Student: I have two sequences and want to learn what makes a binder better here. The first is the target: MKQLFVILISIIGLATMAQGQSHDVYATMYYATRGGCTASGSRVVPSKVKSGEHRWVALSRDLFKAGYRMGDTIVVTSANNSFVNGYWVVKDKMAGRRKIDFLVHRSDARKFRNGSVTIRKMDDSDEMVVKDGELIVQNN
The second is a 90-residue minibinder, the starting design: MSKEEKRKKYLEKAKKVLEENGISKKLQKRILKVLEKLLEMDNGELNSSKVYNFFEFIKFISTKDKDKDKETRERILEKIKKLIEEYMKE

Modelled complex:
């Protein structure tokens, strides 16, 4: 009986919010190293990581099973870590469960803080807004 | 020229790029709304990372216009990128 209700609630949630599924994950960082290559086969270019041209992340395997895919653009939201807010592209894999690892230039390391963040796929109704000097993505 | 006049000038230039490349009025409004907010951060808070965040937004929205191929979307992005670079030079 309880399993039936959980399944029904999940089905209803999927039907009413097609891409509203989000995940709370633990965020860490790893440094952009010249000559590095991601699991997706993309070459790491530290200067493009520094400029923000390459805003890339690694996801743990369970998140790929949850429907995230290499090449996806995802929305990251954090109240405590403004550095990670906005769009990021899934380019890499990492160990663990419910984890995200941000590709960061060494010069930006002090801007990053480990901690919980919320991730989800992009949605057609997404809007970008400015709040307190921050560019953030909101679902409307 | 005032900052408000400068922003309006570059918003109109961006609107022309979107129109010339056949972006729908609905999508134009969404893109230009965000671009206006981005340019309003020209108070020391605008940086390349925020600009690239905005480019991901444009990229995603433009994929929803089924009549535009990848090369057209990349051309639009490059033209908007050039306009923002010109704006930043002043």
């Amino acid at each position: 009986m309880k399993q039936l209700f959980v399944i029904l609630i999940s089905i209803i949630g999927l039907a009413t919010m097609a891409q509203g599924q989000s995940h709370d994950v633990y965020a860490t960082m790893y440094y952009a190293t010249r000559g590095g290559c991601t699991a997706s086969g993309s070459r790491v270019v530290p200067s493009k990581v520094k400029s923000g041209e390459h805003r890339w992340v690694a996801l743990s395997r369970d998140l790929f099973k949850a429907g995230y895919r290499m090449g996806d653009t995802i929305v990251v939201t954090s109240a405590n870590n403004s550095f990670v807010n906005g769009y990021w592209v899934v380019k890499d894999k990492m160990a663990g469960r419910r984890k995200i690892d941000f590709l960061v230039h060494r010069s930006d390391a002090r801007k990053f803080r480990n901690g919980s963040v919320t991730i989800r796929k992009m949605d057609d109704s997404d809007e970008m807004v400015v709040k307190d000097g921050e560019l953030i993505v909101q679902n409307n | 020229m005032s900052k408000e006049e400068k922003r309006k000038k570059y918003l109109e230039k961006a609107k022309k790029v979107l129109e010339e490349n056949g972006i729908s009025k609905k999508l134009q409004k969404r893109i230009l709304k965000v671009l206006e907010k981005l340019l309003e951060m020209d108070n020391g808070e605008l940086n390349s990372s925020k600009v690239y965040n905005f480019f991901e937004f444009i990229k995603f929205i433009s994929t929803k216009d089924k009549d535009k191929d990848k090369e057209t979307r990349e051309r639009i992005l490059e033209k908007i990128k050039k306009l923002i670079e010109e704006y930043m030079k002043e």
What is the target, and where does the binder sit?

Tutor: The target is a 3D domain-containing protein from Bacteroidales, and the sequence may be one domain of it. The site is mixed. Small and polar residues run from the target's V49 to E53, with R55 close by. Y87, M128, V130 and L135 offer greasy surface, while D123, D124, D126 and E127 bring negative charge. The binder meets this with two helices: helix 2 carries R30, V34 and K37, and helix 3 carries most contacts from S48 to K64. The structures and the binding effects described here are all computed, and only experiments could confirm them.

Student: Start with Y52P, near the beginning of helix 3. What does that replacement do?

Tutor: Y52P is predicted to bind more weakly, so the starting design remains the working design. Y52 packs against the target's S51, G52 and E53. With P52, the model finds no dependable placement for the residue. Proline offers no aromatic ring and fits poorly within many helices, which may be why it suits this spot badly.

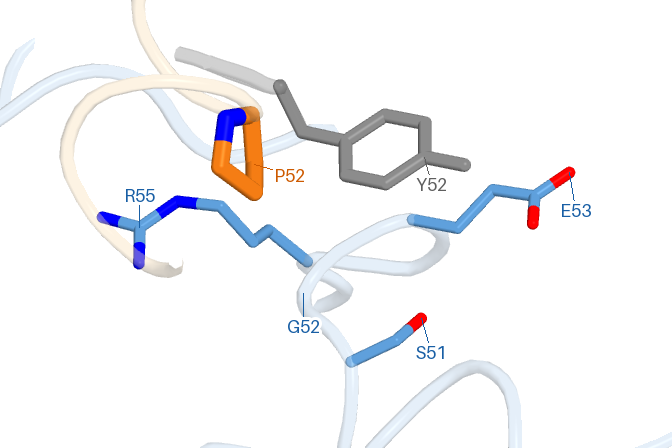
Close-up of Y52P beside the target's S51, G52, E53 and R55, with the old side chain gray, the new one orange and the target's residues blue. The close-ups each come from a single predicted structure, whose polar contacts are dashed; the text goes by what most predictions agree on, which may be fewer bonds.

Student: The next trial is S49Q + F60Y, both in helix 3. How does the pair fare?

Tutor: Predicted affinity increases by a large margin, and both replacements are carried forward. S49 already reaches the target's R55, and its backbone bonds to the backbone of S51. Q49 keeps both links, adds side-chain hydrogen bonds to the backbone of V49 and K50, and packs on S51 and G52. F60 lies against M122 and D123; Y60 keeps that packing and adds hydrogen bonds to D124. Longer reach at 49 and a polar group at 60 plausibly help, but the trial can't divide the credit.

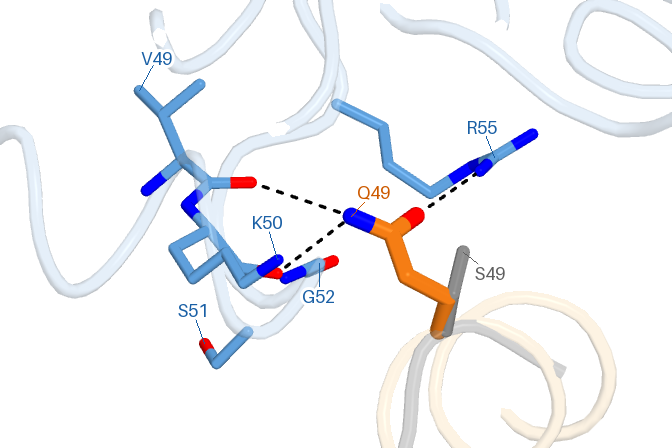
Close-up of S49Q with the target's V49, K50, S51, G52 and R55.

Student: What about L38F + E56R + Y60H? Position 38 is in helix 2, the others in helix 3.

Tutor: The predicted effect is close to nil, so the working design is unchanged. F38 packs on the target's L135, just as L38 does. E56 bonds to T73 and packs on Y87; R56 instead bonds to the backbone of G52 and E53, but sits near R55, which has the same charge. H60 keeps only M122 and loses Y60's bonds to D124. Gains and losses may cancel, though the set can't show that.

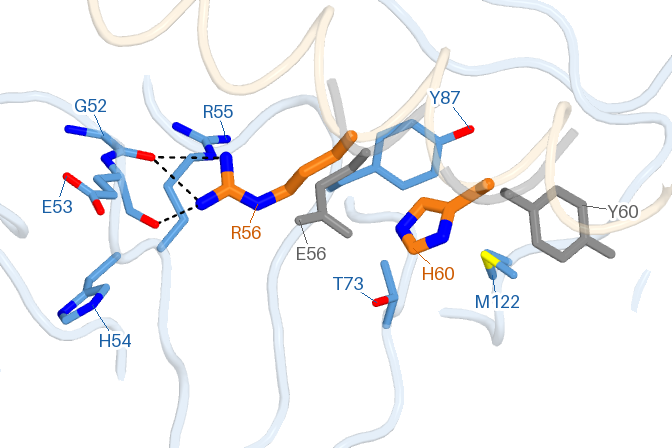
Close-up of Y60H and E56R with the target's G52, E53, H54, R55, T73, Y87 and M122.

Student: Now V34L, in helix 2. It looks like a small change.

Tutor: Even so, V34L is predicted to bind far worse and is not kept. V34 packs on the target's M128, whereas L34 has no reliable modelled position. Leucine is just as greasy but larger, so lack of room is a possible reason; the contacts alone don't settle it.

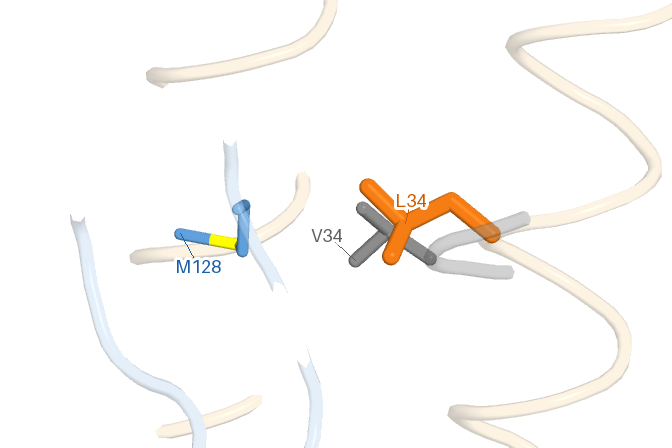
Close-up of V34L with the target's M128.

Student: F54K puts a lysine in the middle of helix 3. What happens?

Tutor: It is predicted to bind much more weakly, and F54 stays. F54 rests on the target's M128, a greasy partner. K54 can't be placed with confidence. A charged side chain is probably a poor substitute for an aromatic one against methionine.

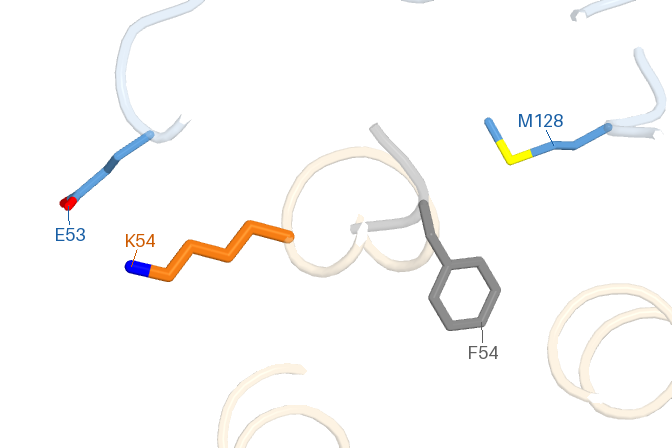
Close-up of F54K, laid onto the earlier design's pose, with the target's E53 and M128.

Student: Then S48P + Q49S + N53Q, three replacements along helix 3?

Tutor: Predicted affinity decreases, and none of the three is kept. S48 bonds to the backbone of the target's S51 and packs on it; P48 only grazes it. S49 likewise has just slight contact with S51, G52 and R55, where Q49 has a network of hydrogen bonds. Q53 still bonds to the backbone of Y87 and packs on R55, but gives up N53's bond to the backbone of N85. Elsewhere, F54 loses M128. The lost polar contacts may matter, but no single replacement can be blamed.

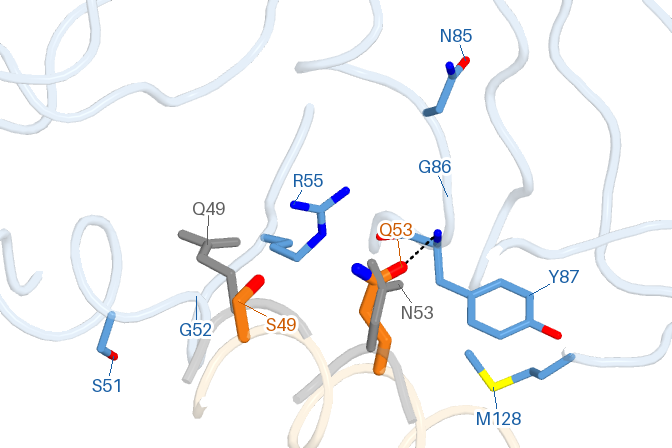
Close-up of Q49S and N53Q with the target's S51, G52, R55, N85, G86, Y87 and M128.

Student: Y52F removes only a hydroxyl from position 52. Does that matter?

Tutor: A great deal, it seems: Y52F is predicted to bind far more weakly, so Y52 remains. F52 turns from the target's S51, G52 and E53 to R55 and Y87. Around it, S48 stops packing on S51, and Q49 loses its bonds to the backbone of V49 and K50. An aromatic ring alone appears insufficient here; some polarity seems to be needed too.

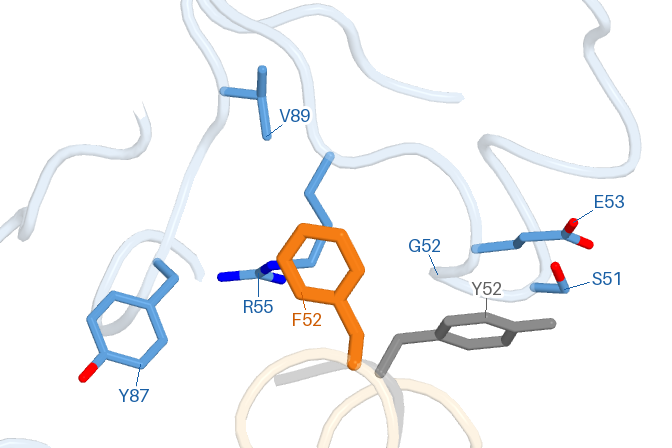
Close-up of Y52F with the target's S51, G52, E53, R55, Y87 and V89.

Student: Next is K50Q, also early in helix 3. How does glutamine do?

Tutor: It is predicted to bind worse, and K50 is retained. K50 bonds to the backbone of the target's G133 and packs on L135. Q50 keeps the packing but bonds to the backbone of L135 instead. Nearby, S48 loses its contacts with S51, and Q49 loses its bond to the backbone of V49. Glutamine is shorter and uncharged, which may make it a weaker fit, though the shifts around it could matter as much.

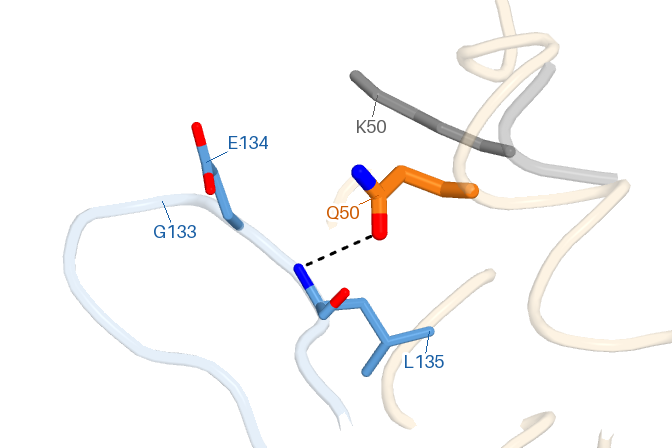
Close-up of K50Q with the target's G133, E134 and L135.

Student: Y60L tests position 60 alone. What is the result?

Tutor: The predicted effect is strongly negative, and Y60 stays in the working design. L60 still packs on the target's M122 and D123, and also touches D126. It can't replace Y60's hydrogen bonds to D124, and K64 loses its salt bridge with that same residue. Leucine has no polar group to offer this acidic patch, a likely reason for the loss.

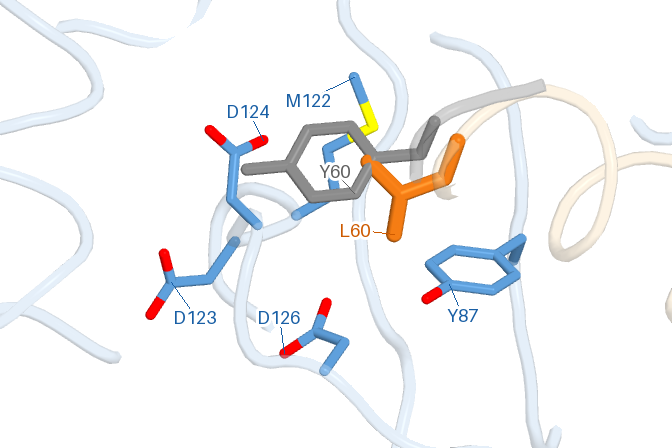
Close-up of Y60L with the target's Y87, M122, D123, D124 and D126.

Student: Now N43D + F54Y + E56F, one in the loop before helix 3 and two within the helix.

Tutor: This trio is predicted to bind better, and all three replacements join the working design. Neither N43 nor D43 has a steady contact with the target. Y54 still packs on M128, as F54 does. E56 gives up its bond to T73, and F56 packs on R55, Y87 and V89, where E56 touches only Y87. Y60's bonds to D124 disappear, yet the overall prediction improves. Broader greasy contact at 56 is a plausible contributor, not an isolated one.

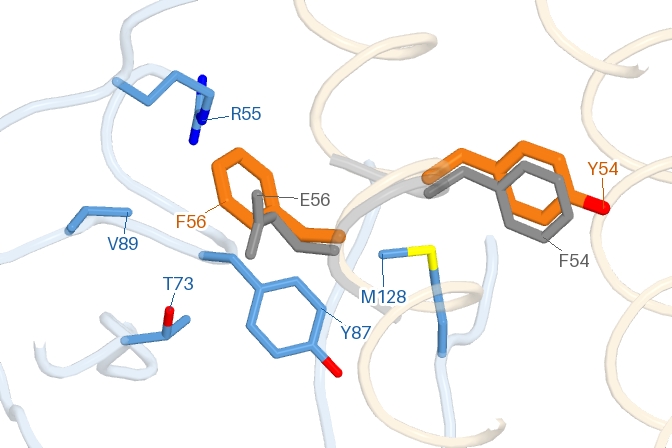
Close-up of E56F and F54Y with the target's R55, T73, Y87, V89 and M128.

Student: Y52H returns to position 52, by itself. Which way does it go?

Tutor: Predicted affinity increases, and H52 is carried forward. It packs on the target's S51, G52 and E53 as Y52 does, and adds a bond to the backbone of S51. That fits the idea that a ring with polar character suits this spot. There are changes further away too: R30 moves its salt bridge from E127 to D124, E45 gains a bond to the backbone of G133, and V34 loses M128.

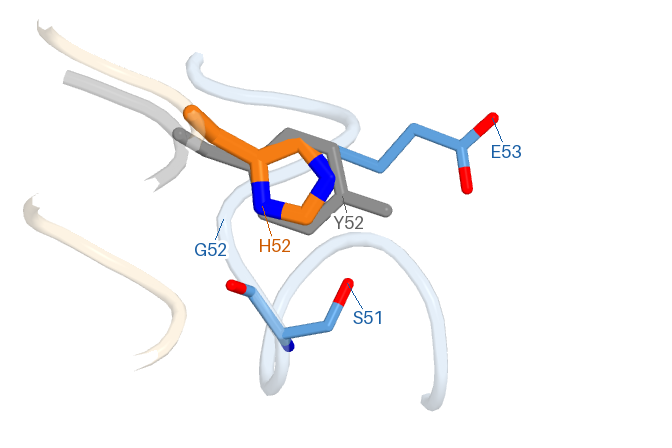
Close-up of Y52H with the target's S51, G52 and E53.

Student: What does N53S + Y54L do to the middle of helix 3?

Tutor: The pair is predicted to bind much worse, so N53 and Y54 both stay. N53 packs on the target's R55 and L135 and bonds to the backbone of Y87; S53 packs on M128 instead. L54 makes only slight contact with M128 and L135, where Y54 packs firmly. E45 also loses G133. Losing the aromatic ring at 54 may hurt, but the trial doesn't separate it from the change at 53.

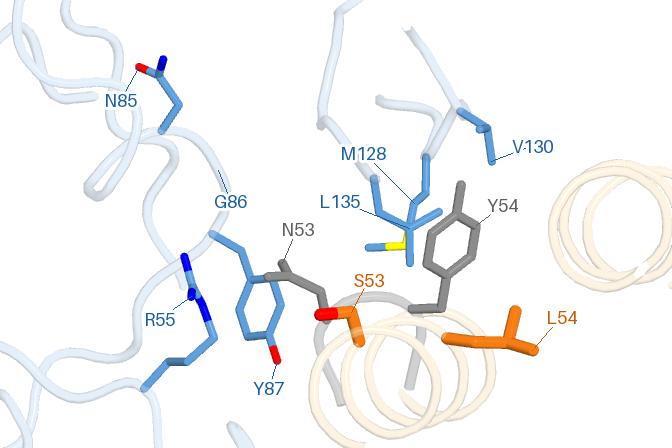
Close-up of N53S and Y54L with the target's R55, N85, G86, Y87, M128, V130 and L135.

Student: And Q49Y + F56M + F57Y?

Tutor: Predicted affinity drops sharply, and the working design is unchanged. Q49 bonds to the target's V49, K50, S51 and R55; F56 packs on R55, Y87 and V89; F57 packs on Y87, D124, D126 and M128. None of the three newcomers has a trustworthy modelled position, so the contacts can't say which one does the harm. Tyrosine's bulk at 49 is one possible problem.

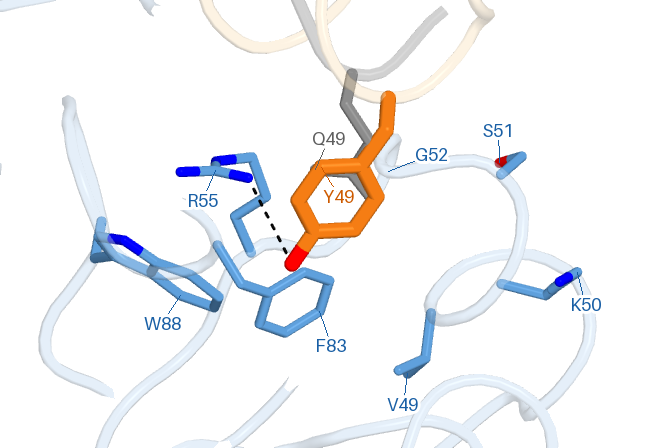
Close-up of Q49Y with the target's V49, K50, S51, G52, R55, F83 and W88.

Student: M41L + Y54F + K64R looks conservative throughout. Is it?

Tutor: Not in its outcome: it is predicted to bind more weakly, and nothing is kept. L41 packs on the target's G133, where M41 packs on V130. F54 holds on to M128 but loses L135. R64 preserves the salt bridge with D124, as expected from its matching charge. E45 loses its contacts with G133, and R30's salt bridge returns to E127. The responsible change remains unclear.

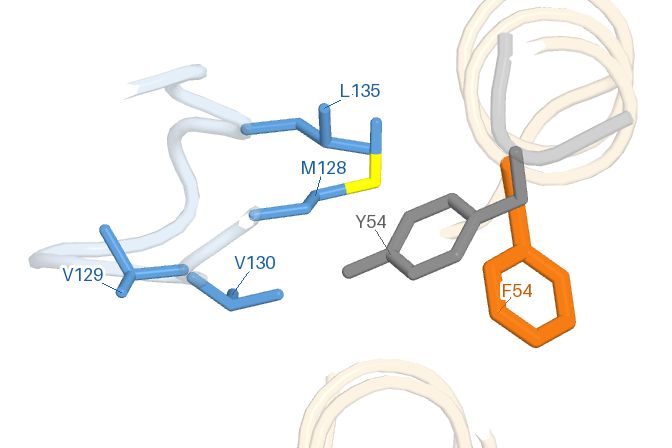
Close-up of Y54F with the target's M128, V129, V130 and L135.

Student: How about R30H + H52S, one replacement in each helix?

Tutor: The pair is predicted to bind far worse, so R30 and H52 remain. R30 bonds to the target's D124 and forms a salt bridge with it; H30 merely brushes E127. S52 bonds to the backbone of G52 and packs there, but gives up S51 and E53. Serine is small and has no ring, and histidine is a less dependable positive charge than arginine. Either could contribute.

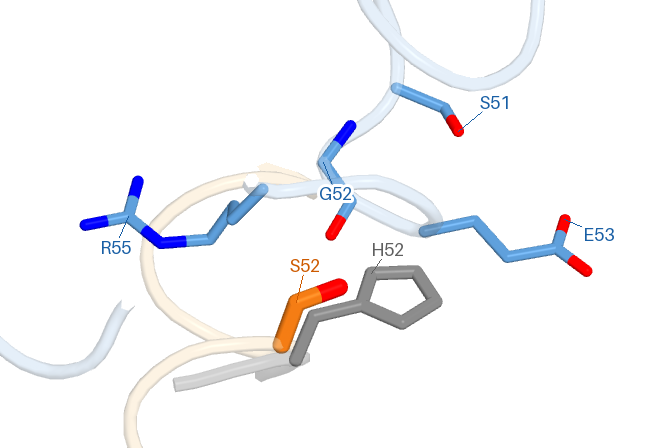
Close-up of H52S with the target's S51, G52, E53 and R55.

Student: S48T adds just one methyl group. Does the design tolerate it?

Tutor: Only at a cost: S48T is predicted to bind worse, and S48 is retained. T48 keeps both the bond to the backbone of the target's S51 and the packing on it, so the contacts at 48 don't explain the result. Further off, R30 moves from D124 back to D126 and E127, and E45 loses its bond to G133. The added bulk might disturb the fit, but that is tentative.

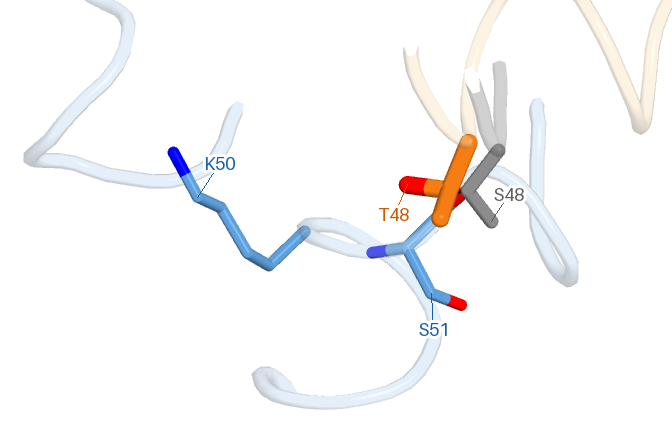
Close-up of S48T with the target's K50 and S51.

Student: Next, R30M + S48D + H52V. What do the predictions say?

Tutor: The predicted effect is heavily negative, and all three are dropped. The working design has R30 paired with the target's D124, S48 bonded to the backbone of S51, and H52 packed on S51, G52 and E53. The model can't place any of the replacements with confidence. M30 lacks the charge to pair with an acid, and V52 lacks a polar ring, but their shares can't be separated from that of D48.

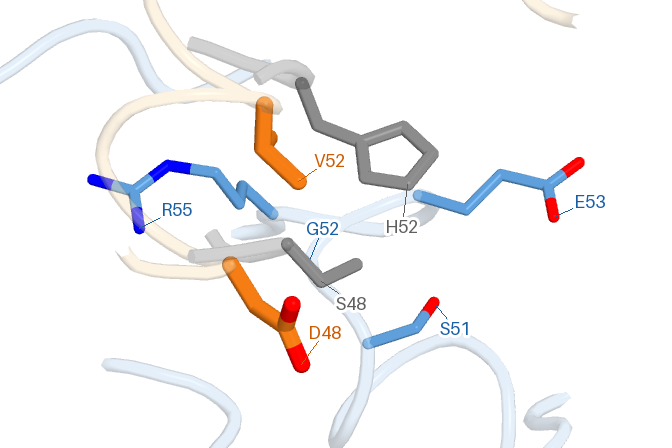
Close-up of H52V and S48D, laid onto the earlier design's pose, with the target's S51, G52, E53 and R55.

Student: R30H comes up again, now as R30H + F56Y. Any different?

Tutor: No, this pair is also predicted to bind far more weakly, and neither replacement is kept. H30 packs on the target's E127 without R30's salt bridge to D124. Y56 retains F56's packing on R55, Y87 and V89 and even adds a bond to the backbone of E53. With contacts at 56 preserved, the loss of charge pairing at 30 is a reasonable suspect, though not a proven one. E45 also loses its bond to G133.

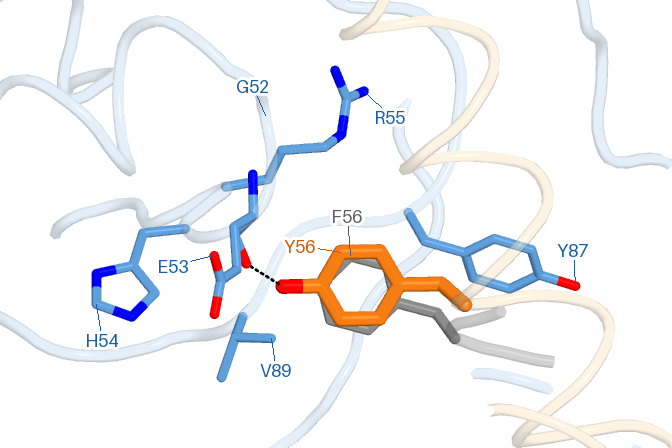
Close-up of F56Y with the target's G52, E53, H54, R55, Y87 and V89.

Student: And Q49R + Y54W + F56M?

Tutor: The trio is predicted to bind worse, so the working design stands. R49 keeps bonds to the backbone of the target's V49 and S51, but loses the one to K50 and places a positive charge near R55, a likely drawback. W54 packs on M128 but no longer on L135. M56 packs on R55, Y87 and W88, giving up V89. Again, the blame can't be divided.

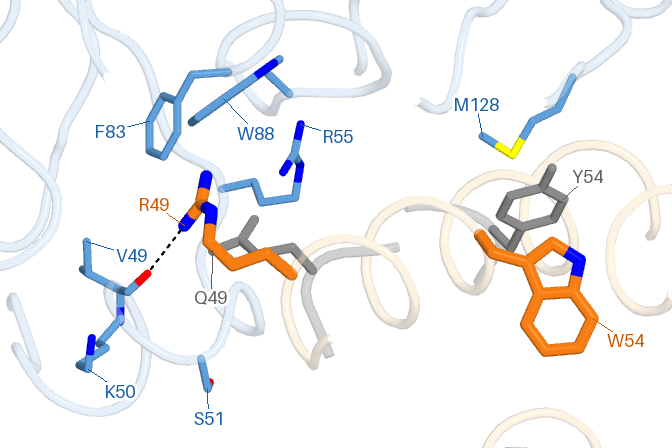
Close-up of Q49R and Y54W with the target's V49, K50, S51, R55, F83, W88 and M128.

Student: Which design is the overall best, then?

Tutor: The one reached with Y52H. Relative to the start it carries N43D, S49Q, Y52H, F54Y, E56F and F60Y, and it is predicted to bind far more tightly. Its sequence is: MSKEEKRKKYLEKAKKVLEENGISKKLQKRILKVLEKLLEMDDGELNSQKVHNYFFFIKYISTKDKDKDKETRERILEKIKKLIEEYMKE

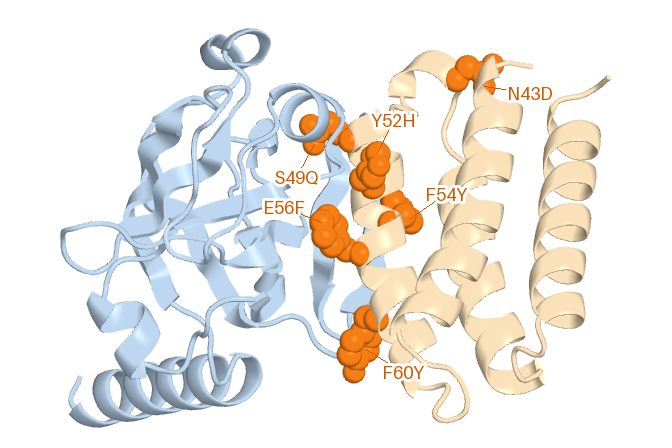
The whole final complex, with the target pale blue, the binder pale orange, and the side chains that differ from the start shown as orange spheres.

Student: What does this target want from a binder?

Tutor: The predictions favor a helix 3 that changes character along its length. Near the target's S51 to E53, they favor small S48, since even threonine costs affinity, and a polar ring at 52. Histidine does better there than tyrosine, while phenylalanine and proline each do worse alone. Q49 suits the neighbouring backbone and R55; serine, tyrosine and arginine at 49 all appear in weaker combinations. K50 is favored over glutamine.

Further along, position 54 favors an aromatic side chain against M128. Lysine fails there alone; leucine, phenylalanine and tryptophan appear only in losing sets, so the preference for tyrosine is less certain. F56 covers R55, Y87 and V89, but its own share of the gain is unmeasured. N53 and F57 are also best left alone, on evidence from combinations only.

At the acidic end, Y60 is clearly favored over leucine, and K64 can pair with D124. On helix 2, R30 offers positive charge to the acids, and every set that removes it is predicted to do far worse, always with other changes present. V34 is favored over the larger leucine.

So the things to avoid are a charge at 54, a purely greasy side chain at 52 or 60, extra bulk at 34 or 48, and, more tentatively, a positive charge at 49 beside R55.